# Mutations in a nanobody designed against a DUF3168 protein

The target was a DUF3168 domain-containing protein from Sphingomonadales.

Target sequence: MTLDDFTTTIADAIKSDPEFRSMDMPFHLGIPPADQAGKPMVPCVTLDGLLCIDDKIGTWTGNLNLWGDDMSLSFIQLSQRFLRILDGTSIVQTSGFLSRPEPENAINRSLYPVRFYITA

Starting nanobody (the binder), numbered sequentially rather than by an antibody scheme: QVQLVESGGGLVQAGGSLRLSCAASGATSSVRFYTWFRQAPGKEREFVAAVLSLVPFTTYLPSVKGRFTISRDNAKNTVYLQMSSLKPEDTAVYYCGGEESPLYYTGKSKMYWGQGTQVTVSS

Co-folded model of the target and the binder:
Amino acid sequence: MTLDDFTTTIADAIKSDPEFRSMDMPFHLGIPPADQAGKPMVPCVTLDGLLCIDDKIGTWTGNLNLWGDDMSLSFIQLSQRFLRILDGTSIVQTSGFLSRPEPENAINRSLYPVRFYITA
Amino acid sequence: QVQLVESGGGLVQAGGSLRLSCAASGATSSVRFYTWFRQAPGKEREFVAAVLSLVPFTTYLPSVKGRFTISRDNAKNTVYLQMSSLKPEDTAVYYCGGEESPLYYTGKSKMYWGQGTQVTVSS
């Protein structure tokens, strides 16, 4: 599995999920794109914090992030759904997610630490 | 460039089973995932199930989860929808779709559609 295959599989899994499909949920590398006022455009999924920890085996870590403007428990339910999507792909190892709201910007975030394997 | 042909529809009594087939041909390597949609008379087309091309990841409309199973046979370039415990509300034309998505950022994709196969579930 290449890094392109990994990111493509995550994007396809998001787009094939009926709820995430109905939200037109985008997937980006890095941070959320910003509008003209500099406010992050949500909802979205991002992948950041990429680290190659063992180049011989091809072990990588990173963070998948779910971003939204819903500060309620409904956002935690959506975050649990994304965890199930990730588990269903079988291409990432994750033990769960961490709630990281940014109330100053009225933005909510769930962070999924992930481990995965890339072949050269 | 991709052609999709559905088969296996018909008339079945409530509680019965059918297996739909979708034969894919042409430039099928460009298809990222396959879908089944359905459309009942006077209603909009409704998502039913999807399966990814690269991994055996599947998704379902909640009302059909546990009753319907999507699968694919890569050797035959064929996608199946196994329907069981059929109800009159499952009556629709079922369409096979294929999505050729750009990688992850625009949301725009090319959709390939079959002609549809009629499923009628009698009470």

All structures and binding outcomes below came from computed predictions, and none was measured.

## A50G, F57L and M111L

Predicted binding by the A50G/F57L/M111L variant trailed far behind that of the running best, the starting design. In the binder's CDR2, F57 had lain against target A13, I85, G88 and T89, while A50 only grazed target S16. M111, in CDR3, had grazed target R21. The variant could not be placed reliably on the target. Losing the broad aromatic ring was a plausible cause, but the three mutations could not be separated.

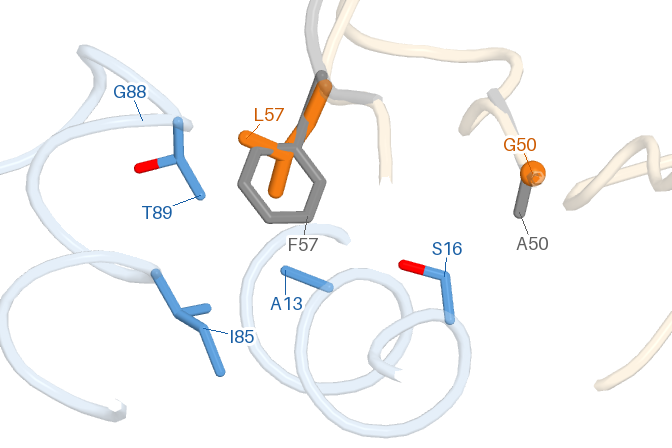
F57L and A50G laid onto the earlier pose near target A13, S16, I85, G88 and T89, with old side chains gray, new ones orange and target residues blue. In every panel, a dashed line is a polar contact in that particular model; the text counts only contacts that most of the models share.

## R32N and L52N

With R32N and L52N, the binder was predicted to hold the target far less firmly. R32, in CDR1, had touched target T8 and formed a salt bridge with D12, and L52, in CDR2, had covered target D12 and A13. No dependable complex emerged. Asparagine offered neither arginine's charge nor leucine's nonpolar surface, so either loss could have mattered.

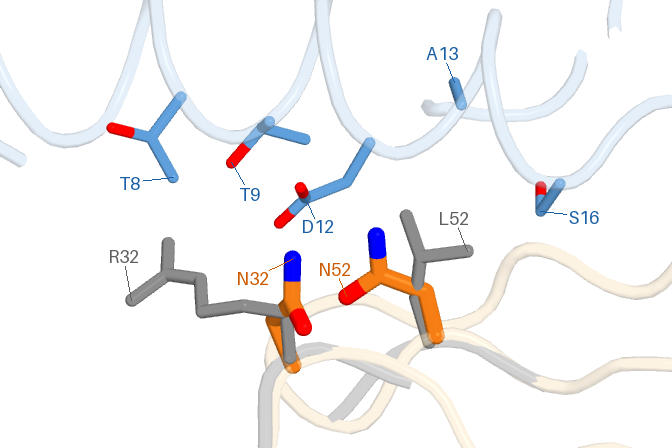
L52N and R32N laid onto the earlier pose near target T8, T9, D12, A13 and S16.

## S101G

The modeled complex suggested that S101G tightened binding relative to the running best, and it was carried forward. S101, in CDR3, had hydrogen-bonded to target K15, whereas glycine made no lasting contact. Binder L54 gained contact with target T8, and binder R32 lost its salt bridge to D12. These contacts did not explain the gain, though glycine may have let the loop settle more comfortably.

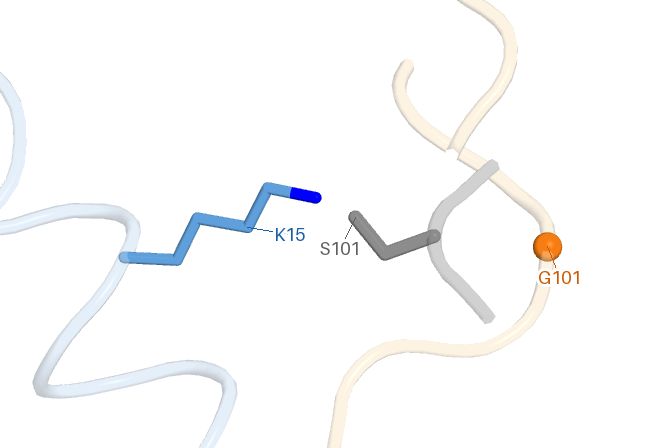
S101G beside target K15.

## F33I, L54S and F57Y

Together, F33I, L54S and F57Y seemed to help predicted binding, giving a new running best. In CDR1, I33 kept phenylalanine's contacts with target D12 and K15 but lost S16. In CDR2, S54 traded leucine's contact with target T8 for a hydrogen bond to T9, while Y57 covered the same patch as F57. The new bond suited a small hydroxyl facing a threonine, although no single mutation could be credited.

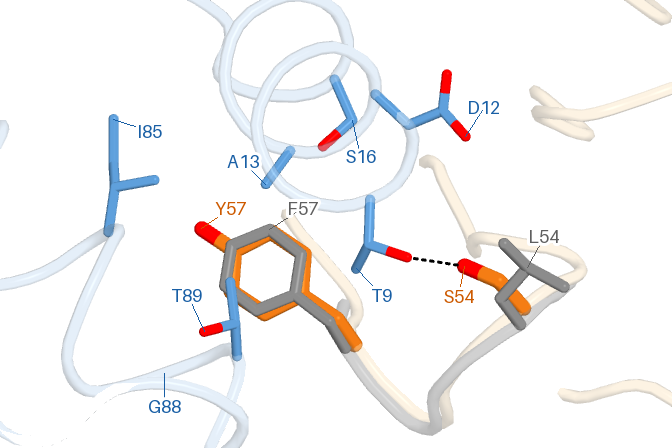
F57Y and L54S with target T9, D12, A13, S16, I85, G88 and T89.

## S109Q

The binding outlook for S109Q was likely negative, and the running best stood. S109, in CDR3, had hydrogen-bonded to target K15. Glutamine still touched that lysine but made no such bond, perhaps because its longer side chain put the polar group out of position.

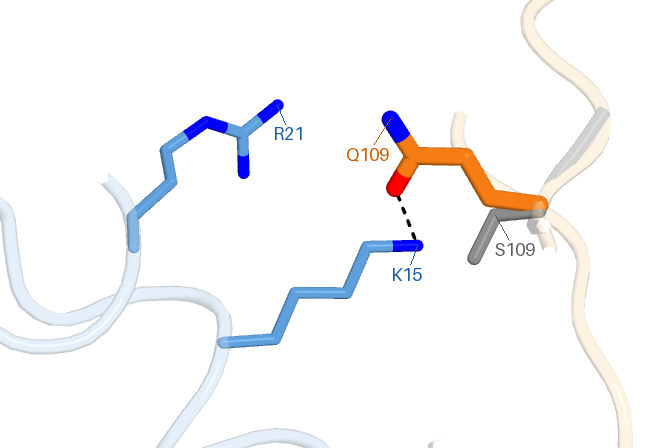
S109Q near target K15 and R21.

## M111I

Computed binding by the M111I variant surpassed that of the running best, which it replaced. Both side chains only brushed target R21, so direct contact did not account for the gain. Elsewhere in CDR3, Y104 picked up contact with target A11, suggesting that the stiffer, branched isoleucine may have acted through the loop's shape.

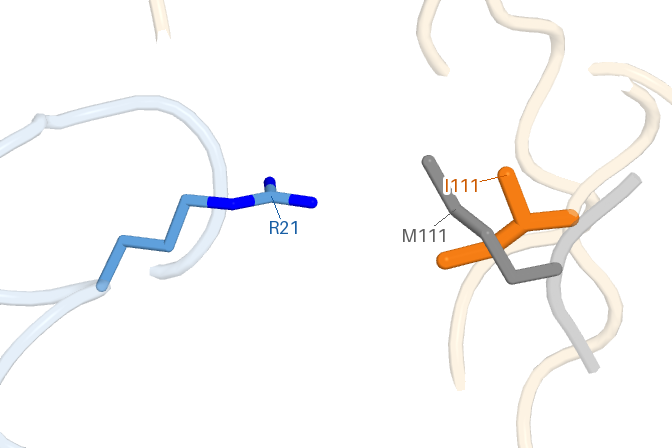
M111I beside target R21.

## S54G

With S54G, the modeled binder held the target much less firmly, and serine was retained. Glycine lost the hydrogen bond to target T9 and made no stable contact in its place. This single mutation supported a role for the serine hydroxyl, though added flexibility in CDR2 could also have contributed.

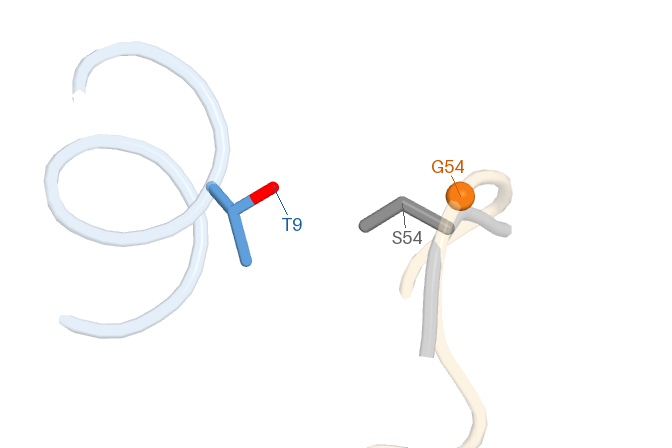
S54G beside target T9.

## Y57D

The modeling suggested that Y57D greatly loosened binding compared with the running best, and no reliable arrangement was found. Binder Y57 had spanned target A13, I85, G88 and T89, a largely nonpolar helical surface. Aspartate was probably too small to cover it, and its charge would have been costly to bury there.

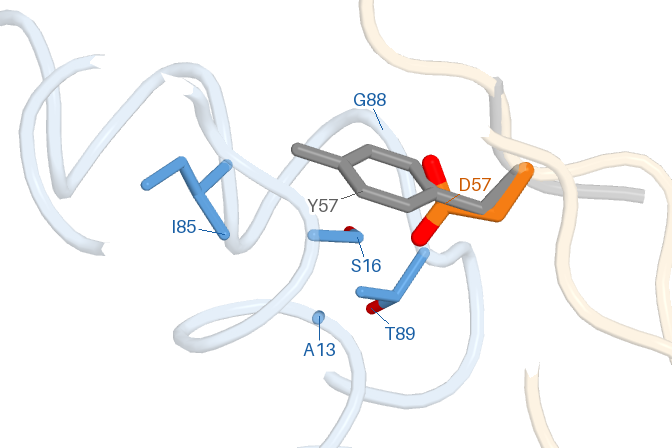
Y57D laid onto the earlier pose near target A13, S16, I85, G88 and T89.

## I111W

The I111W mutation seemed to hurt predicted binding and was dropped. Tryptophan rested against target R21, which isoleucine had only skimmed, and binder T106 gained contact with target H28. However, binder Y104 lost the A11 contact that had arrived with M111I. The bulky ring may have shifted CDR3 in a way that outweighed the extra contact.

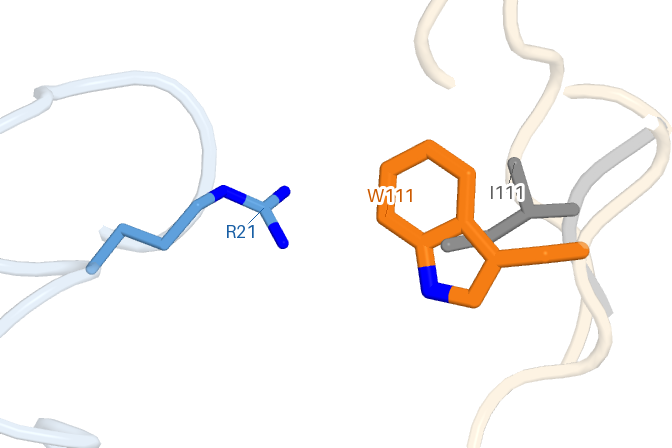
I111W beside target R21.

## E99N

For E99N, the predicted binding outlook was strongly negative. E99, in CDR3, had formed salt bridges with target K15 and R21, and the variant had no trustworthy bound model. Shorter, neutral asparagine could form neither bridge, which pointed to a need for negative charge facing these basic residues.

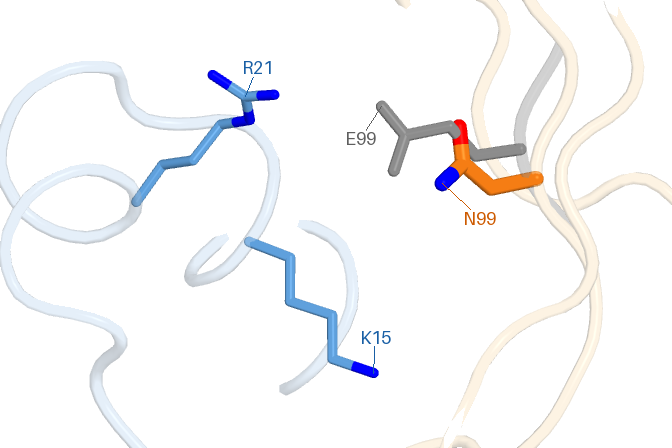
E99N with target K15 and R21.

## L52G and S109N

Predicted binding by the L52G/S109N variant fell far short of the running best, and its position on the target was uncertain. Binder L52 had covered target D12 and A13, and S109 had hydrogen-bonded to K15. Glycine could have left a gap against the helix, but, as with L52N, a second mutation clouded the cause.

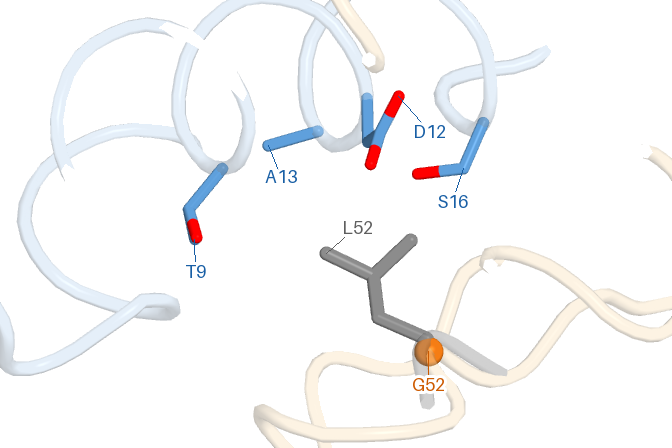
L52G laid onto the earlier pose near target T9, D12, A13 and S16.

## I33N and T59H

With I33N and T59H, the binder was expected to hold the target far more weakly, and no convincing complex was obtained. I33 had leaned on target D12 and K15. T59, in CDR2, had hydrogen-bonded to the backbone of target S16 while touching S16 and D17. Asparagine removed nonpolar surface and histidine was probably too bulky to mimic threonine, so either might have been responsible.

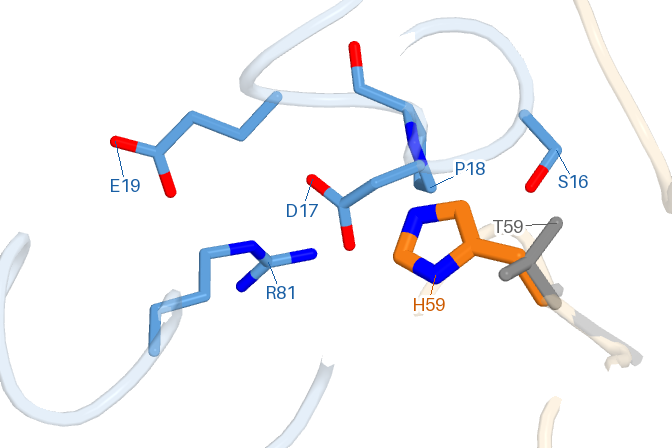
T59H laid onto the earlier pose near target S16, D17, P18, E19 and R81.

## T59N and E99I

The modeled complex suggested that T59N with E99I sharply weakened binding against the running best. N59 lost the hydrogen bond to the target S16 backbone and only skimmed S16, D17 and P18. I99 touched target R21 but formed neither salt bridge, and binder S54 lost its bond to T9. Binder I33 gained contact with S16 and Y104 hydrogen-bonded to T8, apparently too little to offset those polar losses.

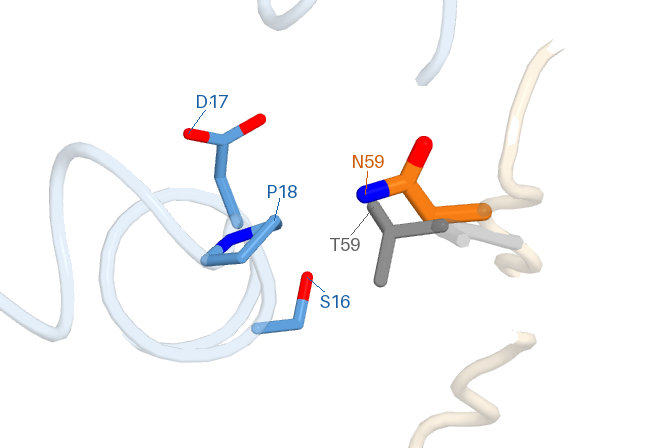
T59N near target S16, D17 and P18.

## V55I and Y104L

The V55I/Y104L pair seemed to improve computed binding and became the running best. In CDR2, I55 kept valine's contact with target T9 and also reached T89 and I91, as suited a slightly longer nonpolar side chain. L104 gave up tyrosine's hydrogen bond to target T7 and its contacts with T7 and A11. It stayed against F27, in a target strand, and added a backbone-to-backbone hydrogen bond with it. Binder K108 also met target D24. Either mutation, or both, could have produced the gain.

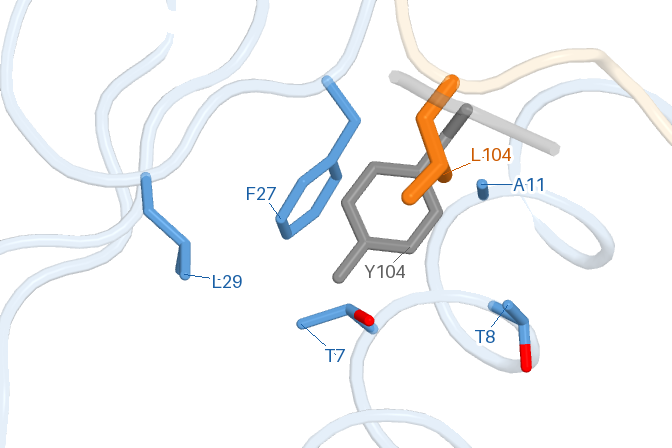
Y104L with target T7, T8, A11, F27 and L29.

## I33N, E99Y and P102A

The outlook for I33N, E99Y and P102A together was a large loss in predicted binding, with no dependable placement. Binder I33 had touched target D12 and K15, E99 had paired with R21, and P102, in CDR3, had nestled against A11, D12 and K15. Removing the charge at 99 might have sufficed, given E99N, so little could be concluded about the other two.

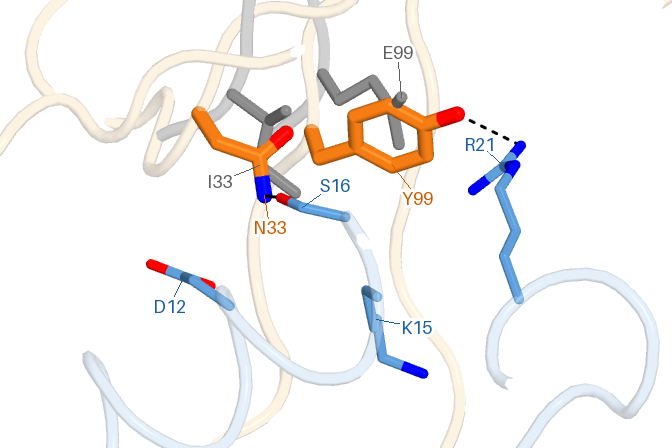
I33N and E99Y near target D12, K15, S16 and R21.

## S109E and I111N

Modeled binding by the S109E/I111N variant lagged behind that of the running best. Binder S109 by then only grazed target K15, and both E109 and E99 gained salt bridges to that lysine. Yet N111 lost isoleucine's faint contact with target R21, and binder P102 came away from A11, D12 and K15. The added ion pairs apparently did not repay the lost packing, whichever mutation caused it.

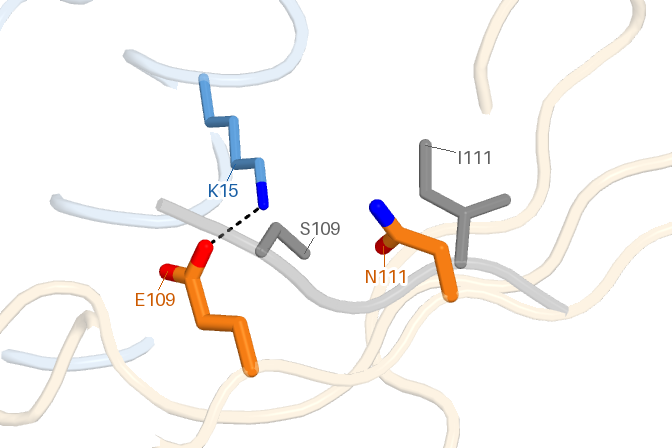
S109E and I111N near target K15, with the old binder laid onto the new pose.

## S54L and K108R

With S54L and K108R, the binder was predicted to grip the target less firmly, and neither was kept. L54 lost the hydrogen bond to target T9 and only brushed D5, T8 and T9. In CDR3, R108 kept lysine's charge but not its contact with target D24. The loss at 54 echoed S54G, although the two mutations' shares were unknown.

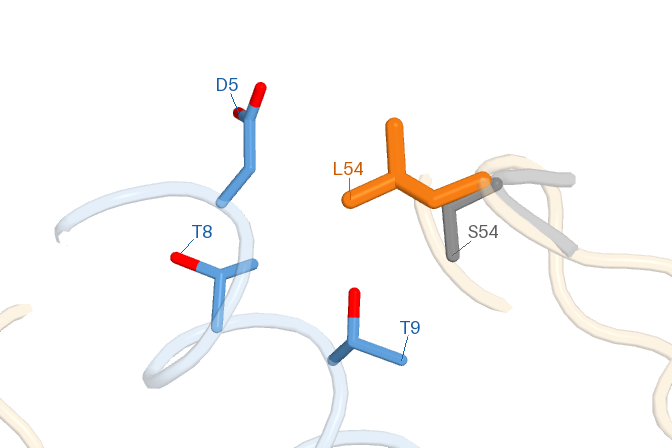
S54L near target D5, T8 and T9.

## The final design and what the target favored

The best design overall was the V55I/Y104L variant, which also carried S101G, F33I, L54S, F57Y and M111I. Its predicted binding was far better than that of the start, and its interface was modeled with confidence.

Final sequence: QVQLVESGGGLVQAGGSLRLSCAASGATSSVRIYTWFRQAPGKEREFVAAVLSSIPYTTYLPSVKGRFTISRDNAKNTVYLQMSSLKPEDTAVYYCGGEEGPLLYTGKSKIYWGQGTQVTVSS

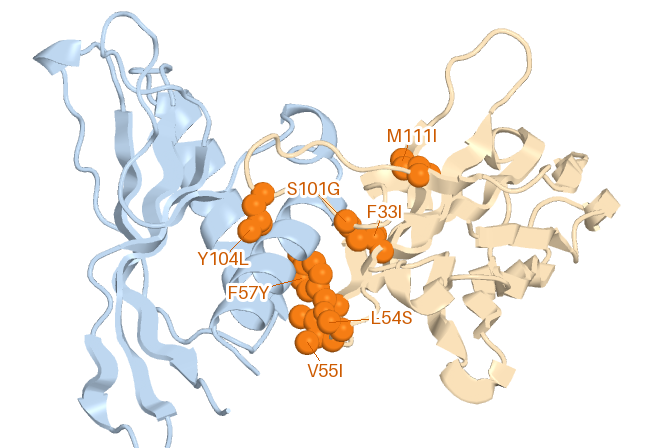
The final complex, with the target pale blue, the binder pale orange and side chains that differ from the start as orange spheres.

The predictions favored nonpolar cover over the target's helices: an aromatic ring at binder position 57 across A13, I85, G88 and T89, with I55 reaching T9, T89 and I91. Binder I33, L52 and P102 lined the stretch from target A11 to K15, and L104 met F27, though these residues and I55 were never tested alone. Framework F37 and F47, both unmutated, lay against target R21.

Among polar contacts, the best supported were a glutamate at binder 99 opposite target R21 and a serine at 54 bonding to T9. The final model also had binder T59 bonded to the target S16 backbone and R32 paired with D12, though both were changed only in combinations. In CDR3, the predictions preferred glycine to serine at 101 and isoleucine to methionine at 111, possibly for loop shape.

They disfavored aspartate at 57, neutral residues at 99, glycine at 54, glutamine at 109 and tryptophan at 111. Extra contacts or salt bridges were not favored when existing packing was lost along with them.